The surface this binder covers is a helical patch, part nonpolar and part charged, on a DNA-directed RNA polymerase sigma-70 factor from Actinomycetes. The binder is a nanobody, numbered sequentially along its chain rather than by an antibody scheme. Every structure and every effect on binding here is a computed prediction, not a measurement.

Target sequence: MSEQDAACIERSRRDPEAFAEVFRRYAPDLTRYVTRRLGRDAADDVVAETFLAAFRQRDRYDPARPSARPWLYGIATNQMGRHVRAEVRQLRVLERTGTDQVTAPFTDRSDDRVSAQASGRSLAGALAALPKGHRDALLLIAWADLNYEETAQALGVRLGTVRSRVSHAAPRTRQEQSDNGGGHP

Starting nanobody: DVQLVESGGGLVQPGGSLRLSCAASGRTSSIKAYGWFRQAPGKAREFVVAISSDGSTEDAVSLEGRFTISRDNAKNTVYLQINSLRPEDTAVYYCASSFVRSPKNLPSAIFYPYWGQGTLVTVSS

At the start, the nanobody relies mostly on its CDR3 loop, where all the substitutions below fall. The loop lays nonpolar side chains against the target's Phe23, Ala48, Phe51, Leu52 and Phe55. Binder Lys32 and Arg101 form salt bridges with target Asp44, and framework Arg45 forms one with target Glu17. Each step modifies the working design, the best one so far.

Problem: What does P113L do to the starting nanobody?

Solution: It is predicted to diminish binding sharply. Binder Pro113 rests against target Ala20 and Arg24, and with leucine there the nanobody cannot be placed reliably. The longer, branched side chain may not fit so close to the helix. Proline stays.

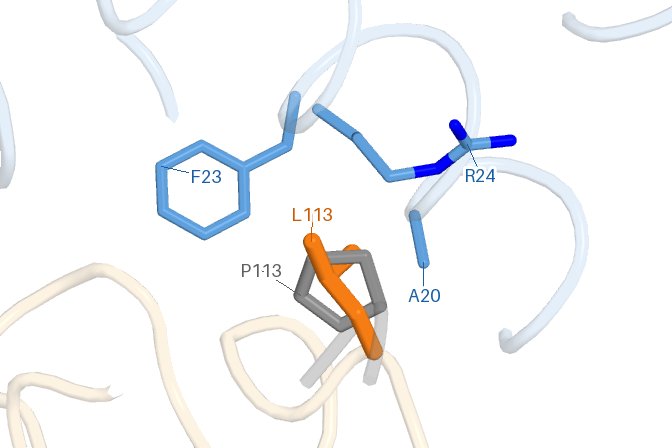
P113L beside target Ala20, Phe23 and Arg24, with the old side chain gray, the new one orange and target residues blue. The close-ups each come from a single predicted structure, whose polar contacts are dashed; the description keeps to bonds found in a majority of the models.

Problem: How does the pair I110F and F111I fare?

Solution: Predicted binding is greatly diminished, and the pair is dropped. Binder Ile110 touches target Pro16, Glu17 and Phe55, while Phe111 meets Phe23 and Leu52. Moving the ring one position along leaves no dependable binding arrangement. Both sites remain nonpolar, so shape is the likely trouble, though either substitution could be responsible.

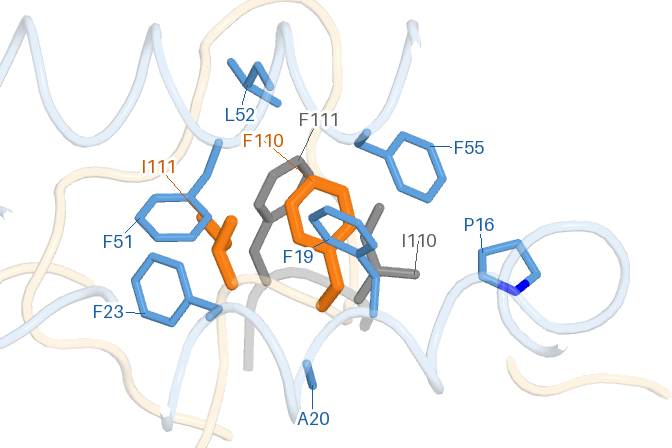
I110F and F111I with target Pro16, Phe19, Phe23, Leu52 and Phe55.

Problem: What about F99W together with I110F?

Solution: This too is predicted to diminish binding severely. Tryptophan enlarges binder Phe99, which lies against target Pro28, and again no trustworthy complex emerges. Both variants containing Phe110 lose heavily, which casts suspicion on that ring without isolating it. The starting design stands.

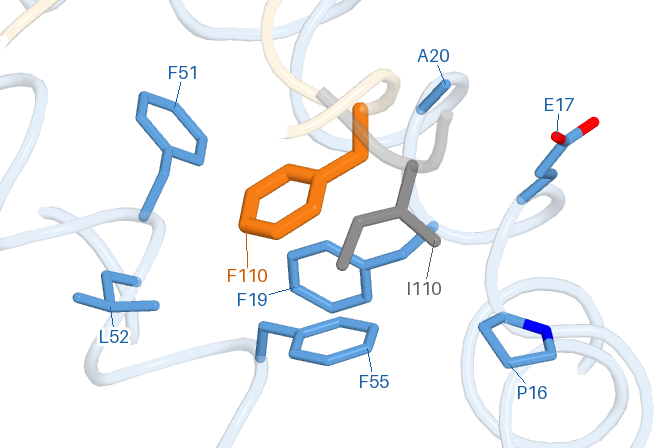
I110F near target Pro16, Glu17, Phe19 and Phe55.

Problem: What comes of combining V100I and F111L?

Solution: The pair is predicted to boost binding and enters the working design. The nanobody shifts on the target. Binder Val100 touched target Ala48 and Phe51, whereas the longer Ile100 reaches Phe23, Asp44 and Ala48. Leu111 keeps the old ring's contacts with Phe23 and Leu52 and adds Ala48.

Elsewhere, binder Phe99 gains target Phe23, Asn105 meets Leu52, and Arg101 trades its packing against Asp44 for a backbone hydrogen bond to it. Lys32 loses its salt bridge. A better nonpolar fit around Phe23 and Ala48 plausibly outweighs that loss, but the credit belongs to the two substitutions jointly.

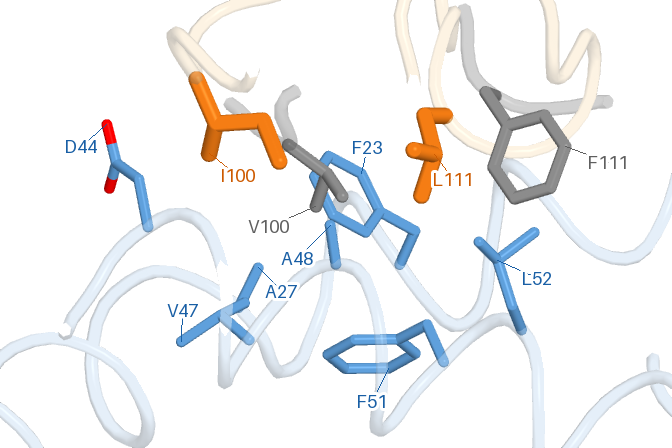
V100I and F111L among target Phe23, Asp44, Ala48, Phe51 and Leu52.

Problem: What happens with N105Y?

Solution: A boost in binding is predicted, and tyrosine is carried forward. Binder Asn105 touches only target Ala48 and Leu52. Tyr105 keeps both, extends to Asp45 and Glu49, and forms a hydrogen bond with Glu49. Binder Ser102 also gains a backbone hydrogen bond to target Asp44. Tyrosine seems well suited to this border between nonpolar and acidic surface, offering a ring for one and a hydroxyl for the other.

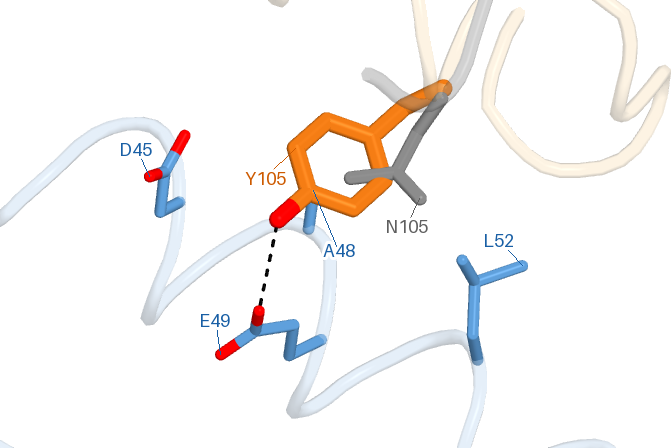
N105Y with target Asp45, Ala48, Glu49 and Leu52.

Problem: How does the working design respond to S102R with Y105N?

Solution: The pair is predicted to diminish binding by a wide margin and is discarded. Binder Arg102 lies against target Asp44 and forms a salt bridge with Asp45, but the backbone hydrogen bond made by serine is gone. Back as asparagine, position 105 touches only Ala48. The new salt bridge apparently cannot make up for these losses.

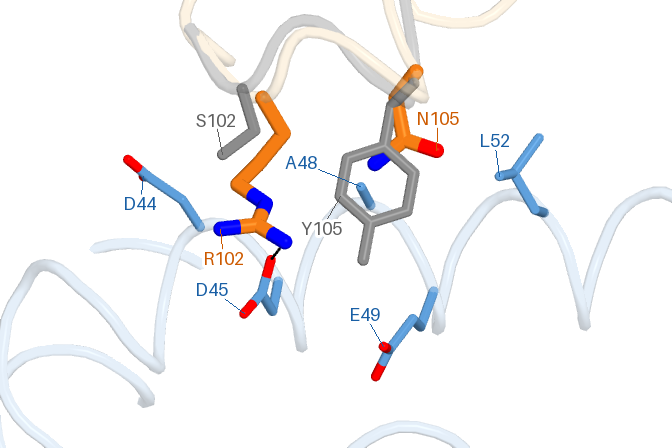
Y105N and S102R beside target Asp44, Asp45, Ala48, Glu49 and Leu52.

Problem: What is the effect of R101L?

Solution: Leucine is predicted to diminish binding, so arginine remains. Either binder residue makes the same backbone hydrogen bond to target Asp44, so the contacts do not explain the result. One possibility is that a positive charge helps near the acidic Asp44 and Asp45 even without a steady salt bridge.

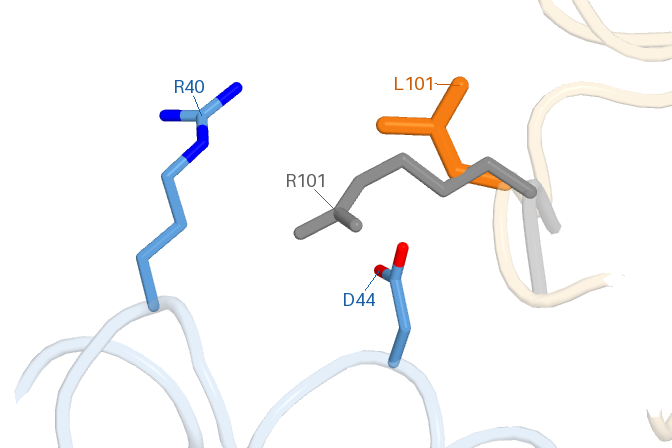
R101L near target Arg40 and Asp44.

Problem: Where do F99L and Y112R take the design?

Solution: Together they are predicted to diminish binding drastically, and the pair is set aside. Binder Phe99 contacts target Phe23 and Pro28, while Tyr112 only grazes Ala20. The variant has no reliable placement on the target, so there are no new contacts to compare.

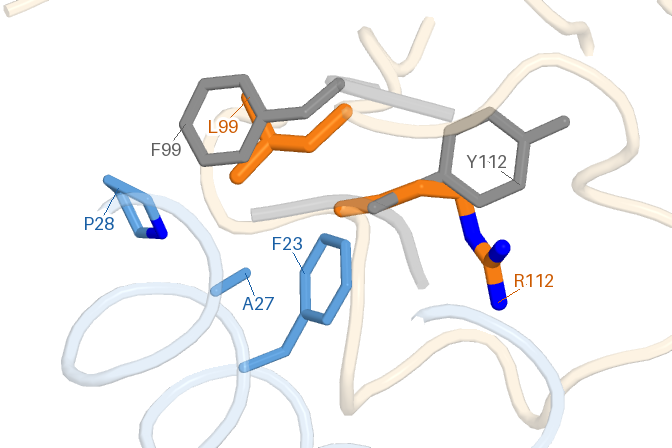
F99L and Y112R, laid onto the earlier design's pose, with target Phe23, Ala27 and Pro28.

Problem: What follows from Y105I plus A109V?

Solution: Predicted binding is diminished, and neither substitution is kept. Binder Ile105 holds none of tyrosine's contacts steadily, and Ser102 loses its hydrogen bond to target Asp44. Val109 reaches target Glu17 where alanine only brushed Ala20, and binder Lys32 regains its salt bridge with Asp44. The loss of tyrosine probably outweighs these gains, as isoleucine has neither its reach nor its hydroxyl.

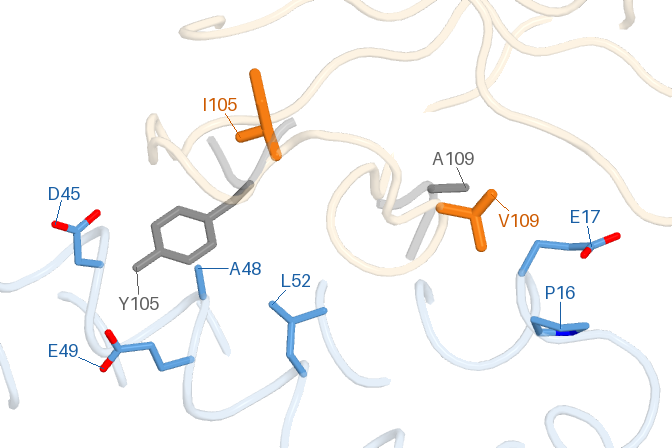
Y105I and A109V with target Pro16, Glu17, Asp45, Ala48, Glu49 and Leu52.

Problem: How do S102L and Y105N perform together?

Solution: They are predicted to diminish binding, leaving the working design as it is. Neither Leu102 nor Asn105 stays in contact with the target, so the hydrogen bonds from these positions to Asp44 and Glu49 disappear. Binder Arg101 finds the backbone of target Asp41. Binder Lys32 pairs with Asp44 but also approaches the like charge of target Arg40. Giving up tyrosine could explain the decline, so leucine's share is unclear.

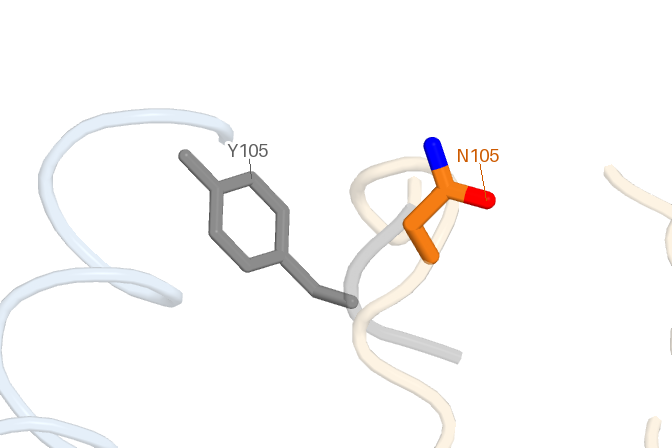
Y105N, with the old binder laid onto the new pose and no target residue close enough to draw.

Problem: What does F99L do alone?

Solution: Predicted binding is essentially unchanged, and the working design keeps Phe99. Leucine holds on to target Phe23 while letting go of Pro28, so an aromatic ring seems dispensable here. This also points to Y112R, alone or in combination, as the source of the earlier pair's large loss. Binder Tyr112 hardly meets the target and may instead support the loop.

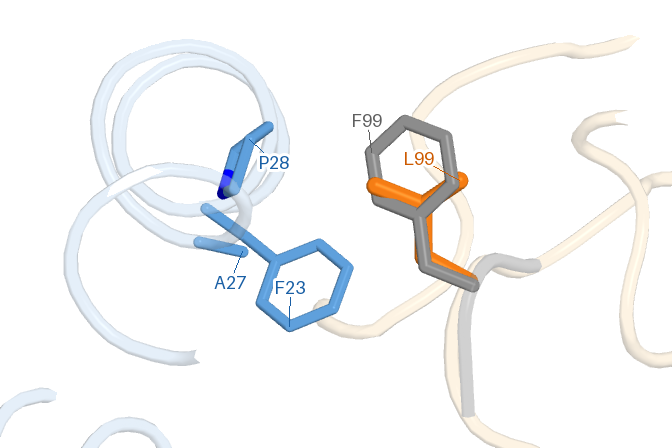
F99L beside target Phe23, Ala27 and Pro28.

Problem: What results from F99V with S102L?

Solution: This combination is predicted to diminish binding and is not adopted. Binder Val99 loses target Pro28 and only skims Phe23, suggesting it is too short. Leu102 again lacks serine's backbone hydrogen bond to Asp44, this time with Tyr105 present. Binder Arg101 gains a salt bridge to Asp44, apparently too little to compensate.

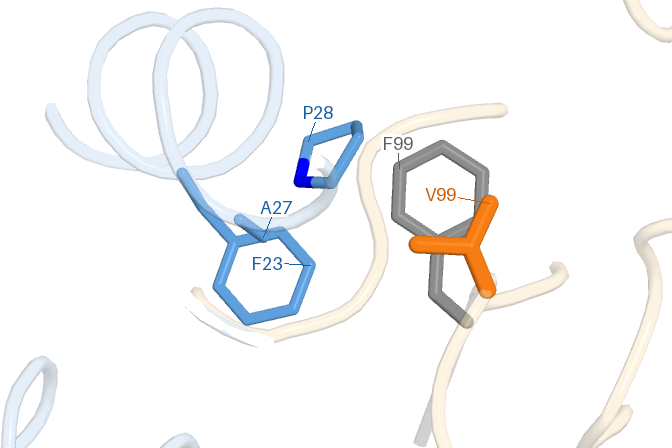
F99V beside target Phe23, Ala27 and Pro28.

Problem: What if F99L is paired with P113G?

Solution: The two are predicted to boost binding, and both join the working design. Binder Pro113 pressed against target Phe23 and Arg24, with a backbone hydrogen bond to Arg24, whereas glycine makes only faint contact with these and Ala20. Leu99 now touches Ala27 as well as Phe23 and Pro28. Since F99L alone was neutral, glycine appears to make the difference, at least alongside leucine. Removing the proline ring may give the loop room or freedom to settle.

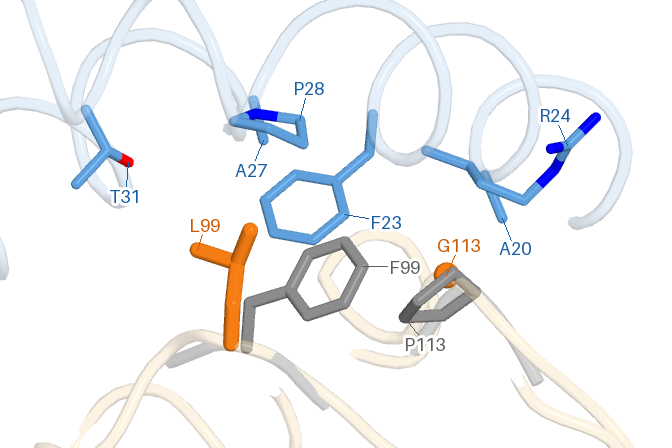
F99L and P113G with target Ala20, Phe23, Arg24, Ala27, Pro28 and Thr31.

Problem: How does G113D affect the design?

Solution: Aspartate is predicted to diminish binding steeply, so glycine stays. Target Arg24 is nearby and might seem a natural partner, yet the variant yields no credible complex. Together with the leucine result, this suggests that binder position 113 has little room for a projecting side chain, charged or not.

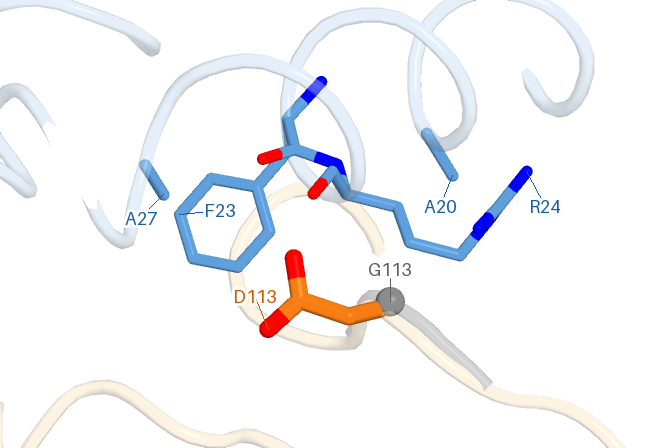
G113D, laid onto the earlier design's pose, with target Ala20, Phe23, Arg24 and Ala27.

Problem: What does I100F bring?

Solution: It is predicted to diminish binding substantially, and isoleucine is retained. Binder Phe100 keeps the contacts with target Phe23, Val47 and Ala48 and adds Asp44. However, binder Arg101 and Ser102 both lose their backbone hydrogen bonds to Asp44, and Leu99 loses Ala27. The bulky ring probably props the neighboring loop away from the surface.

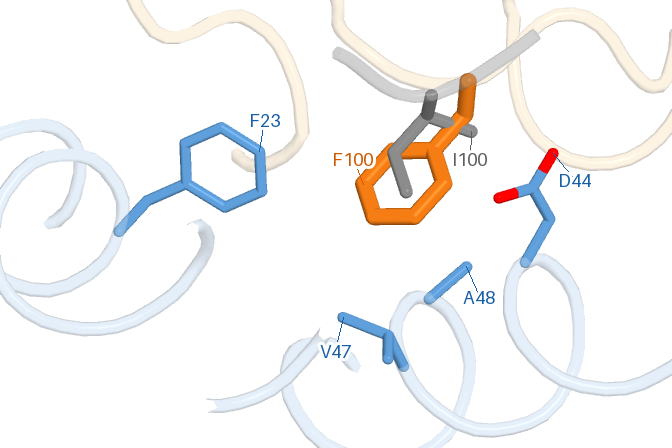
I100F among target Phe23, Asp44, Val47 and Ala48.

The best design overall carries F99L, V100I, N105Y, F111L and P113G. It is predicted to bind far better than the starting nanobody, through a confidently modelled interface.

Final nanobody: DVQLVESGGGLVQPGGSLRLSCAASGRTSSIKAYGWFRQAPGKAREFVVAISSDGSTEDAVSLEGRFTISRDNAKNTVYLQINSLRPEDTAVYYCASSLIRSPKYLPSAILYGYWGQGTLVTVSS

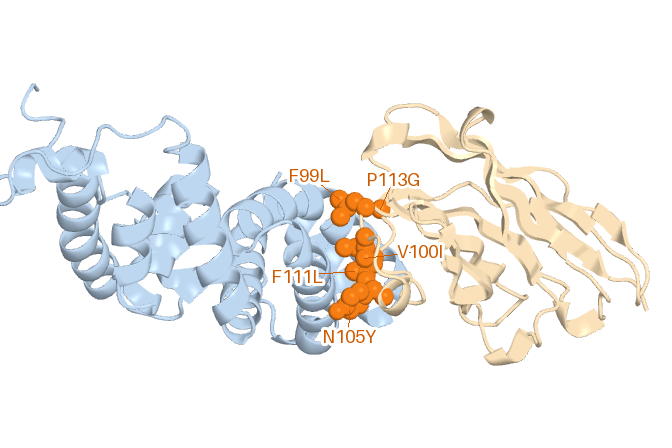
The whole final complex, with the target pale blue, the binder pale orange and side chains that differ from the start as orange spheres.

For this target, the predictions favor medium-sized aliphatic side chains over the nonpolar center. Binder Leu99, Ile100 and Leu111 converge on target Phe23, while Ile110 covers Phe19, Leu52 and Phe55. At the acidic edge, they favor Tyr105 reaching Glu49, and Arg101 and Ser102 with their backbones hydrogen-bonded to Asp44. Glycine is preferred at 113, beside a Tyr114 that rests on target Arg24, and framework Arg45 keeps its salt bridge to Glu17.

The predictions argue against phenylalanine at 100, leucine or aspartate at 113, leucine at 101, and giving up Tyr105. Phe110, Arg112, Val99 and larger residues at 102 also look risky, though each appears only in paired substitutions. An extra salt bridge seems a poor trade here when it comes with the loss of close packing or backbone hydrogen bonds.